Scientist: The target is shikimate kinase from a Bacteroidales bacterium: MMRIFLTGYMGSGKSTLGKRLANKLGLSFIDLDEYFEQKFKTSISLFFERFGEASFRRLEHEVLREVIKKFDDVVISSGGGTPCYDNNMDLMNRNGTTIYMKLPAGVLAFRLSKSPFRYKRPMLKGLDKNSMLQTITRHLEEREVFYSQSKIVIDAHKSTVEKIAELIINAI

The starting design is a 75-residue minibinder: MKKKKKEFDALLAELLQILADLRSENPPDESDEFIDLIFELVYYFLNGGPGNEKKIKKPRKKLKKLVKEEKKKKQ

Folding the sequences together gives this model.
Amino acid sequence: MMRIFLTGYMGSGKSTLGKRLANKLGLSFIDLDEYFEQKFKTSISLFFERFGEASFRRLEHEVLREVIKKFDDVVISSGGGTPCYDNNMDLMNRNGTTIYMKLPAGVLAFRLSKSPFRYKRPMLKGLDKNSMLQTITRHLEEREVFYSQSKIVIDAHKSTVEKIAELIINAI
Amino acid sequence: MKKKKKEFDALLAELLQILADLRSENPPDESDEFIDLIFELVYYFLNGGPGNEKKIKKPRKKLKKLVKEEKKKKQ
């Protein structure tokens, strides 16, 4: 049984790398945010607007437990906030191999400034380049204490899928 | 319509808080009925039209019973 969780800030490429990693290892792939949205036929942003963050995070915790219960041989791309709430980092660490896809705040800010999905992130709306970098730097610093609890930490812009797969096999 | 939606949202938030409290001690499978009911209510409320209140009536009543029973266990 091999269950792998990808953690990291938004813009780190978790789903893209996760799909490639799953294919390389012969595992299935789940994007946790997409799983949530498909399960409830909603977007996460609409859910936030209606029920608020506290309700989302509690429900996200339960969805994470369901995914863990249902799937054994899988790569799971978690949301950027998933590890940071409701002891989800500990839950993932007890149920698989966690990988932090680490990128510097500057690289994340550049990627997010070019992303067509910028409008899905309210905290980034309407910011200029300097304000975006400052916001991402501060927010990443707050979240780093959770991501760094991952069993494996990789430099996401310098590591290949092959190297990451080797690290996972050696760590199990 | 707005009043019923607000009352439902408040009930759901309360149920999720009770579940979080239960899990803080030991997360056993005995809360599965609670979780399935919450998932069902969230799905129907998000995806139902104005006439979907009949579909949520039975699950809502069952959920209120479970909340009442869990509150008694805590006292």
């Amino acid at each position: 049984m091999m269950r792998i969780f990808l953690t990291g800030y938004m813009g780190s490429g978790k789903s893209t790398l996760g799909k490639r990693l799953a294919n390389k290892l012969g595992l299935s792939f789940i994007d946790l945010d997409e799983y949530f949205e498909q399960k409830f036929k909603t977007s996460i942003s609409l859910f936030f607007e209606r029920f608020g963050e506290a309700s989302f995070r509690r429900l996200e915790h339960e969805v994470l437990r369901e995914v863990i219960k249902k799937f054994d041989d899988v790569v799971i791309s978690s949301g950027g906030g998933t590890p940071c709430y409701d002891n989800n980092m500990d839950l993932m660490n007890r149920n698989g191999t966690t990988i932090y896809m680490k990128l510097p705040a500057g690289v994340l800010a550049f990627r997010l400034s070019k992303s067509p999905f910028r409008y899905k992130r309210p905290m980034l709306k309407g910011l200029d380049k300097n304000s975006m970098l400052q916001t991402i730097t501060r927010h990443l610093e707050e979240r780093e204490v959770f991501y760094s609890q991952s069993k494996i930490v990789i430099d996401a812009h310098k590591s290949t899928v092959e190297k990451i797969a080797e690290l996972i096999i050696n760590a199990i | 319509m707005k009043k019923k939606k607000k009352e439902f949202d408040a009930l759901l938030a309360e149920l999720l808080q009770i579940l979080a409290d239960l899990r803080s001690e030991n997360p056993p499978d005995e809360s599965d009925e609670f979780i399935d009911l919450i998932f069902e209510l969230v799905y129907y409320f998000l995806n139902g039209g104005p006439g979907n209140e009949k579909k949520i009536k039975k699950p809502r009543k069952k959920l209120k019973k479970l909340v009442k029973e869990e509150k008694k266990k805590k006292q």

Where do they meet?

Colleague: Two binder helices cover a largely helical patch of the target. Its hydrophobic center includes Phe40, Phe47, Phe51, Leu59 and Val63, bordered by charged residues such as Arg50, Arg58, Glu62 and Lys69. Every structure and binding outcome here is computed, not measured.

Scientist: The binder's Val42 rests on the target's Phe40 and Leu59. What's Val42→Trp likely to do to binding?

Colleague: Likely diminish it greatly. The mutant has no reliable predicted pose, perhaps because tryptophan is too bulky for a space that valine fits.

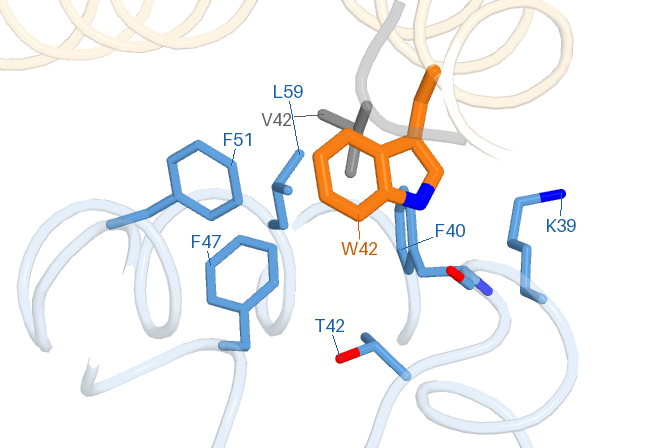
Val42→Trp near the target's Phe40 and Leu59, with the old side chain gray, the new one orange and target residues blue. Throughout, dashed lines are the polar contacts of just the one model drawn; the discussion ignores those that don't recur across predictions.

Scientist: Next come Ile35→His and Leu46→Glu together. Isoleucine touches the target's Glu62, and leucine its Thr42, Phe47 and Phe51. Gain, loss or neutral?

Colleague: A large predicted loss, with no dependable docking. Burying a charge among phenylalanines could be costly, but the histidine may share the blame.

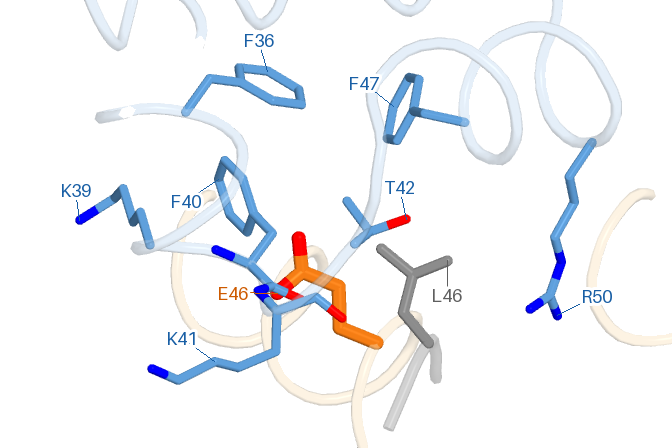
Leu46→Glu, laid onto the earlier design's pose, near the target's Thr42 and Phe47.

Scientist: Gln17 lies against the target's Arg58 and hydrogen-bonds to it. Which binds more tightly, Gln17→Glu or the incumbent, our best design so far?

Colleague: Neither; they look equivalent in the prediction. Glutamate makes no lasting contact despite its complementary charge, so that hydrogen bond seems dispensable.

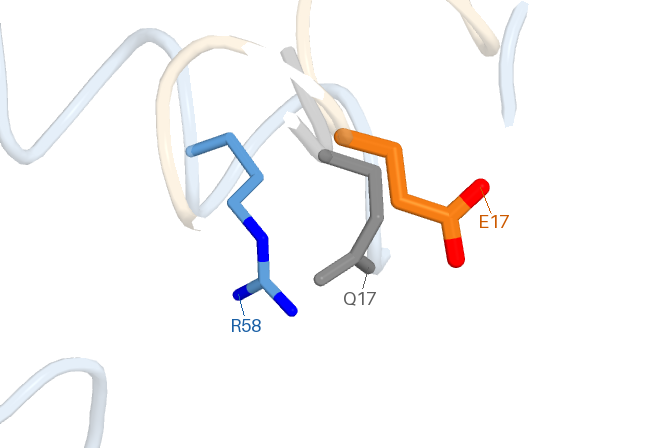
Gln17→Glu beside the target's Arg58.

Scientist: Phe45 leans on the target's Arg50. Does binding get worse or better with Phe45→Ile?

Colleague: Better, most likely, and this mutant becomes the incumbent. Isoleucine only grazes Arg50, while the binder's Asp36 comes near the like-charged Glu66 of the target. Those contacts don't explain the gain.

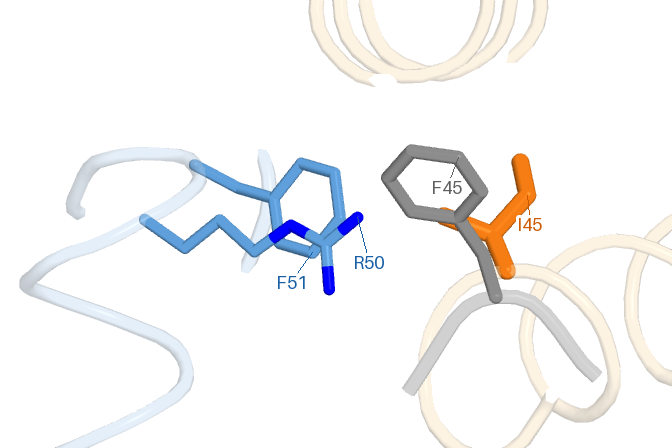
Phe45→Ile near the target's Arg50 and Phe51.

Scientist: Asp9 touches the target's Arg50 and Phe51, forming a salt bridge with the arginine. Would Asp9→Glu be an upgrade?

Colleague: No, more of a predicted wash. The longer acid keeps the bridge and the Phe51 contact, apparently doing the same job.

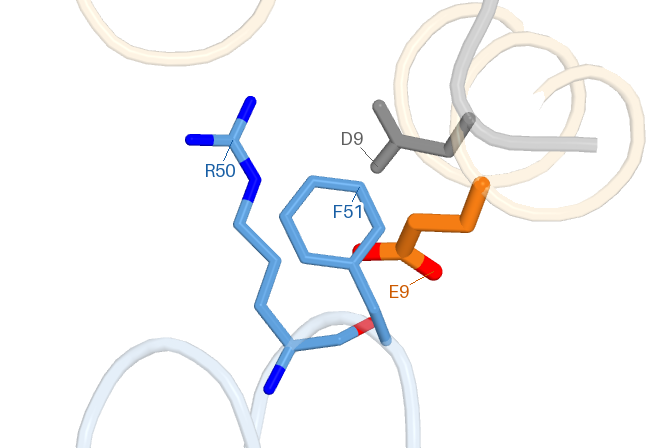
Asp9→Glu beside the target's Arg50 and Phe51.

Scientist: The binder's Phe39 reaches the target's Lys39, Phe40, Leu59, Glu62, Val63 and Glu66. What should Phe39→Ile do?

Colleague: Likely weaken binding severely. The model finds no convincing placement. Isoleucine is still hydrophobic, but probably cannot span the surface that the ring covers.

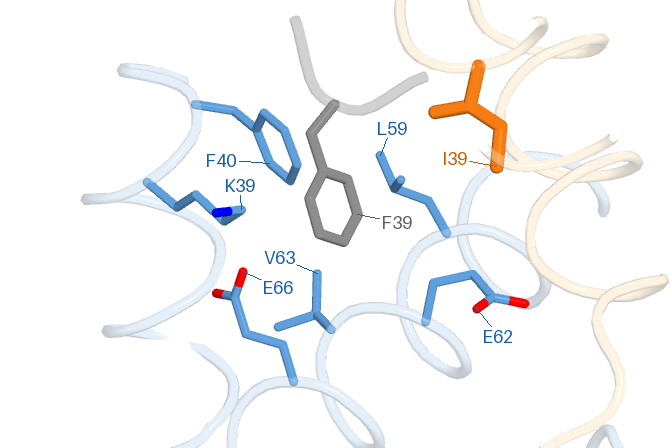
Phe39→Ile, laid onto the earlier design's pose, near the target's Phe40, Leu59 and Val63.

Scientist: Arg23 lies against the target's Glu62 and Arg65, salt-bridging the first and sharing the second's charge. How would you label Arg23→Met?

Colleague: A predicted loss. Methionine only brushes Glu62. The salt bridge seems to be worth more than any relief from repulsion by Arg65.

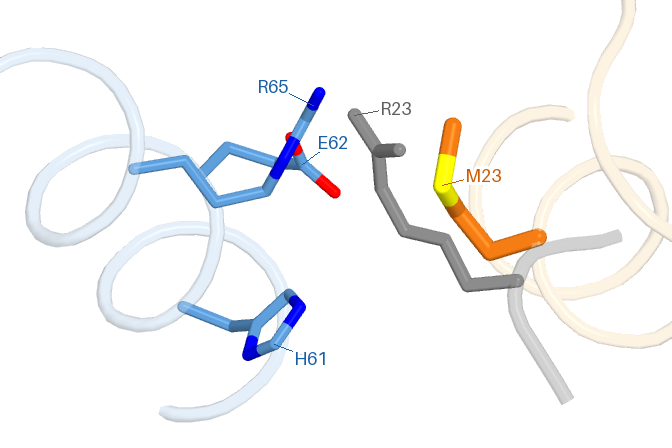
Arg23→Met near the target's Glu62 and Arg65.

Scientist: Now take Leu16→Phe with Arg23→Leu. Leu16 sits on the target's Ser55, Arg58 and Leu59, and Arg23 bridges to its Glu62. Is the mutant or the incumbent tighter?

Colleague: The incumbent, by a wide computed margin. The mutant's pose is uncertain. Leucine cannot make the bridge and phenylalanine may crowd the interface, but their effects can't be separated.

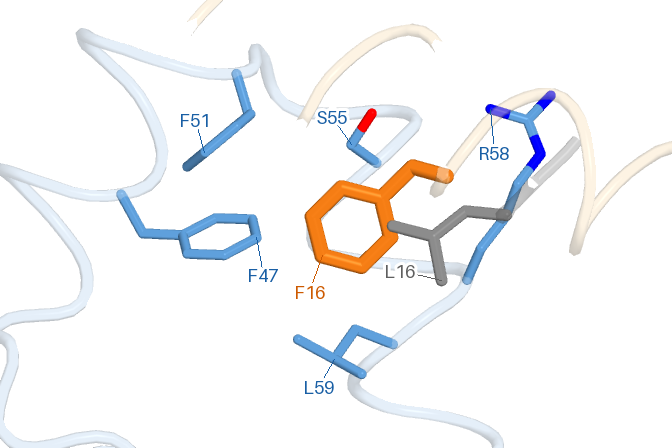
Leu16→Phe, laid onto the earlier design's pose, near the target's Ser55, Arg58 and Leu59.

Scientist: Back to Asp9, which pairs with the target's Arg50 and touches its Phe51. Worse or better with Asp9→Ser?

Colleague: Most likely neither. Serine keeps the Phe51 contact and gives up the salt bridge. Since aspartate, glutamate and serine fare alike, that bridge probably contributes little.

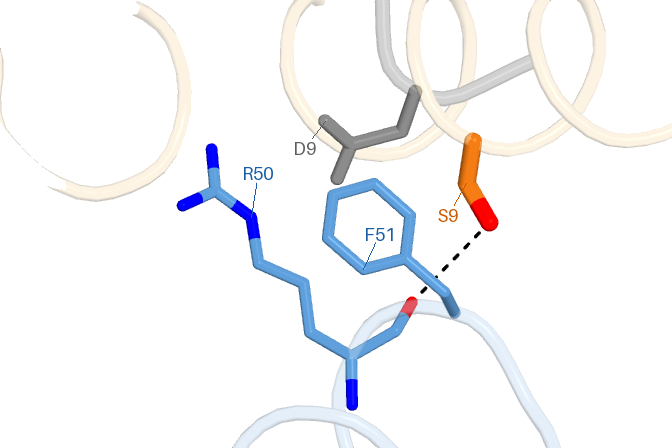
Asp9→Ser beside the target's Arg50 and Phe51.

Scientist: Suppose Arg23→Tyr replaces the arginine lying on the target's Glu62 and Arg65. An upgrade?

Colleague: No, a predicted downgrade. Tyrosine hardly reaches either residue. As with methionine, a large neutral side chain seems a poor substitute for the positive charge.

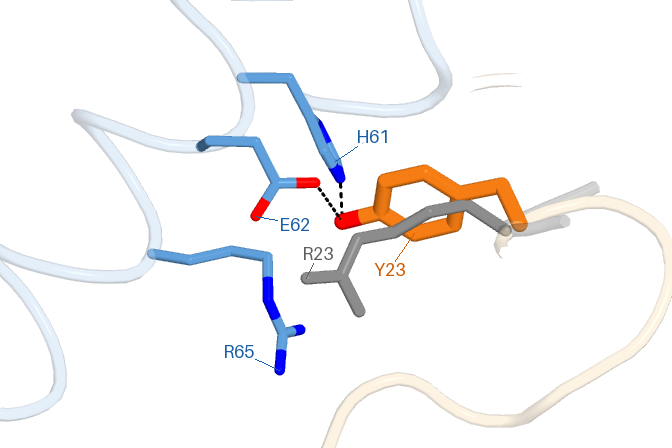
Arg23→Tyr near the target's Glu62 and Arg65.

Scientist: What are Arg23→Asp and Tyr43→Asp likely to do together? The arginine pairs with the target's Glu62, and the tyrosine covers its Phe40 and Lys41.

Colleague: Likely diminish binding drastically, with no trustworthy pose. One new acid could repel Glu62, and the other would face hydrophobic Phe40. Either or both could be responsible.

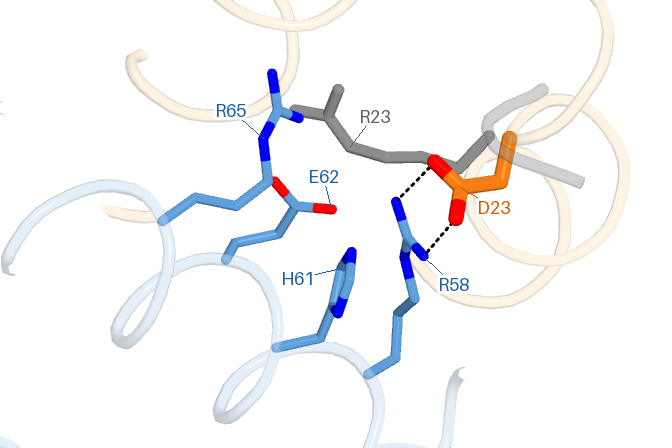
Arg23→Asp near the target's Glu62 and Arg65.

Scientist: Phe39→Asn changes the ring that spans the target's Phe40, Leu59, Val63 and their neighbors. Gain, loss or neutral?

Colleague: A heavy predicted loss, again without a credible complex. Polar asparagine and nonpolar isoleucine both fall far short, suggesting that the ring's size and shape matter.

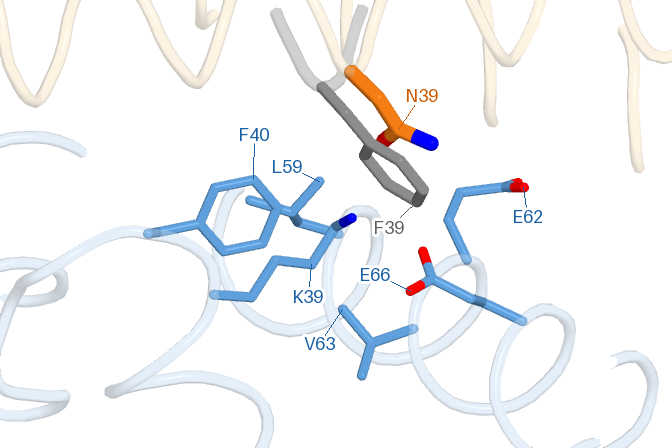
Phe39→Asn, laid onto the earlier design's pose, near the target's Phe40, Leu59 and Val63.

Scientist: In the incumbent, Leu46 contacts the target's Phe40, Thr42, Phe47 and Phe51. Which binds more tightly, that design or Leu46→Val?

Colleague: The valine mutant, by prediction, so it takes over. It loses Phe40 but keeps the others and adds a backbone hydrogen bond to the target's Arg50. The binder's Asp36 also leaves the target's Glu66. A shorter hydrophobic side chain may let the helix settle closer.

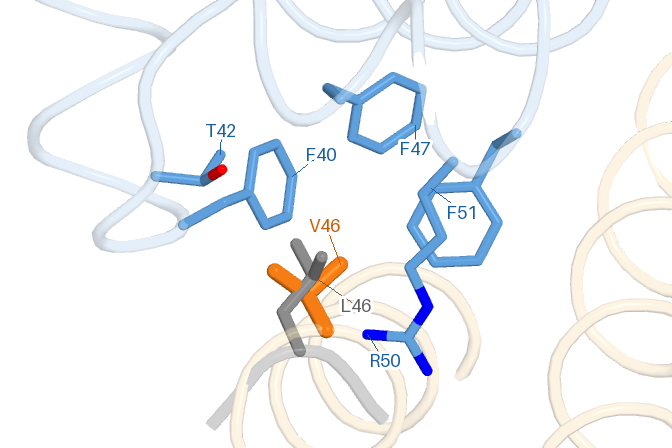
Leu46→Val among the target's Thr42, Phe47, Arg50 and Phe51.

Scientist: Leu19 touches the target's Glu62, and Asp32 salt-bridges its Lys69. Worse or better with Leu19→Phe plus Asp32→Glu?

Colleague: Worse, most likely. Phenylalanine still touches Glu62, and glutamate keeps the bridge while also resting against Lys69. The contacts offer no explanation, and neither swap can be singled out.

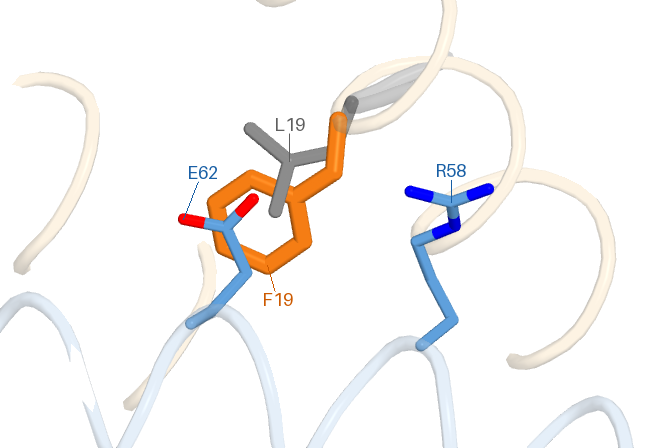
Leu19→Phe near the target's Arg58 and Glu62.

Scientist: Would Leu19→Ile with Tyr43→Ala be an upgrade? The leucine meets the target's Glu62, and the tyrosine its Phe40 and Lys41.

Colleague: No, the model expects a downgrade. Isoleucine keeps Glu62, while alanine keeps only Phe40. Elsewhere, the binder's Asp29 gains a salt bridge to the target's Lys69, Asp32 packs against that lysine, and Asp36 again nears the target's Glu66. The binder may shift, but which swap hurts is unclear.

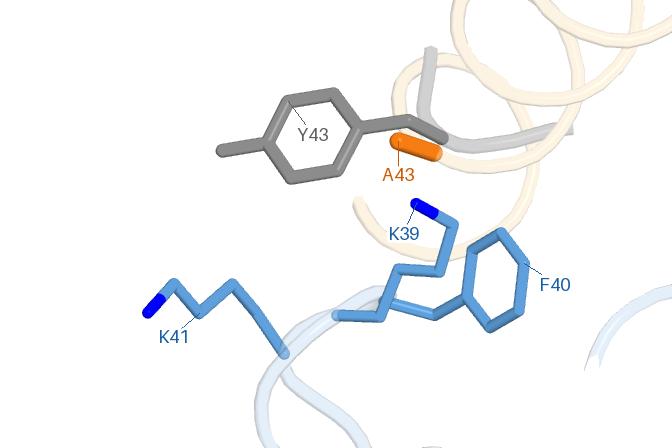
Tyr43→Ala near the target's Phe40 and Lys41.

Scientist: Ser24 has no consistent contact with the target. What's Ser24→Ala likely to do?

Colleague: Likely nothing. Alanine makes no lasting contact either, and its preference for helices brings no evident benefit.

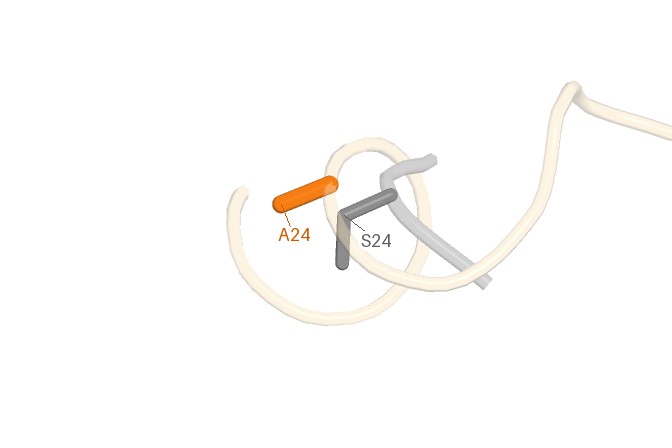
Ser24→Ala, with no target residue close enough to be drawn.

Scientist: Ile45 now touches the target's Phe51 and makes a backbone hydrogen bond to its Arg50. How would you label Ile45→Leu?

Colleague: A predicted loss. The hydrogen bond stays and the binder's Arg23 gains packing on the target's Glu62, but the Phe51 contact goes. Isoleucine also beat phenylalanine here, so branching close to the backbone may suit this spot.

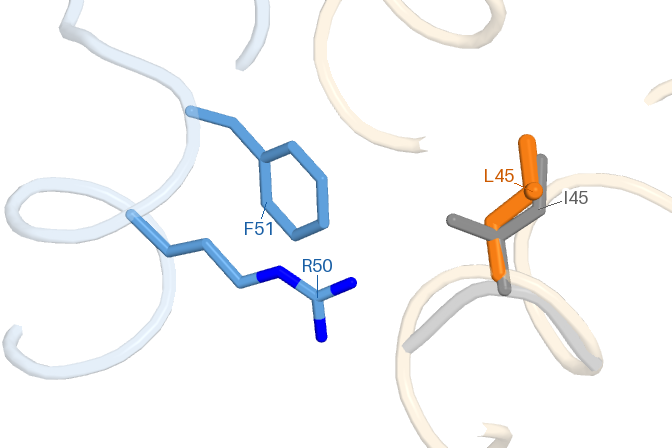
Ile45→Leu near the target's Arg50 and Phe51.

Scientist: Consider Glu30→Val with Tyr43→Pro. Glu30 is in a loop with no regular target contact, and Tyr43 lies on the target's Phe40 and Lys41. Which is tighter, mutant or incumbent?

Colleague: The mutant is predicted to be, and it becomes the incumbent. Valine makes no lasting contact, and proline touches only Phe40. The binder's Asn47 gains a hydrogen bond to the backbone of the target's Lys41, while Asp9 stops packing on its Arg50. Proline may reshape this stretch of helix, but neither swap is tested alone, so the credit belongs to the pair.

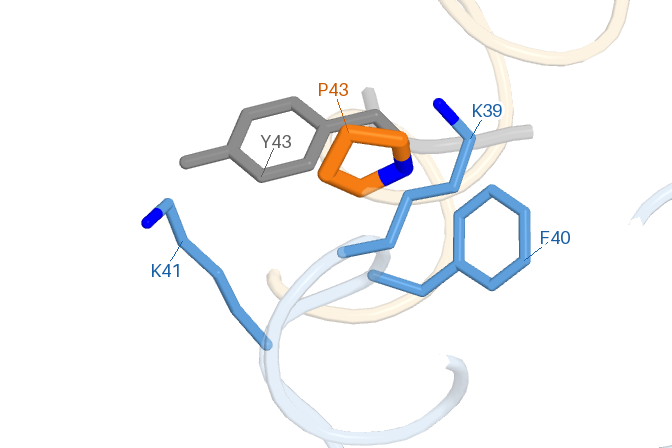
Tyr43→Pro near the target's Phe40 and Lys41.

Scientist: Which design is best overall?

Colleague: That one, carrying Glu30→Val, Tyr43→Pro, Phe45→Ile and Leu46→Val. It has a confidently modelled interface and far better predicted binding than the start. Its sequence is: MKKKKKEFDALLAELLQILADLRSENPPDVSDEFIDLIFELVPYIVNGGPGNEKKIKKPRKKLKKLVKEEKKKKQ

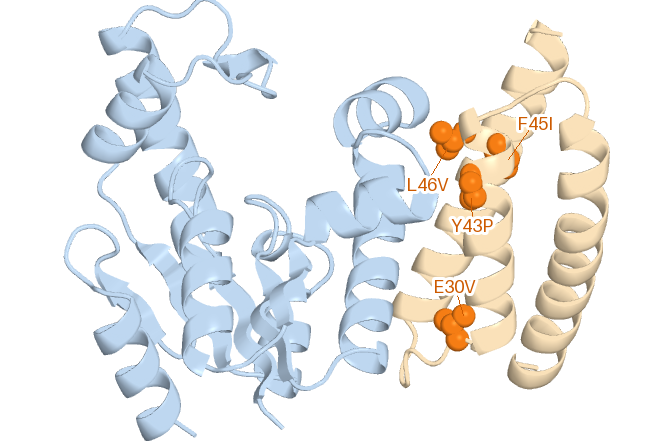
The whole final complex, with the target pale blue, the binder pale orange and side chains that differ from the start as orange spheres.

Scientist: So what does this target want from a binder?

Colleague: The predictions favor a closely fitted hydrophobic core. That means phenylalanine at binder position 39, over the target's Phe40, Leu59 and Val63, and compact branched side chains nearby: valine at 42, isoleucine at 45 and valine at 46. At the edge, they favor arginine at 23, paired with the target's Glu62. Proline at 43 is supported only together with valine at 30. The leucines at 16 and 19 look worth keeping, though they change only in double mutants. Positions 9, 17 and 24 tolerate the swaps tried.

The predictions argue against shrinking the ring at 39, putting tryptophan at 42 or leucine at 45, and removing the positive charge at 23. Acids at 43 and 46 also look risky, although that evidence comes from paired swaps.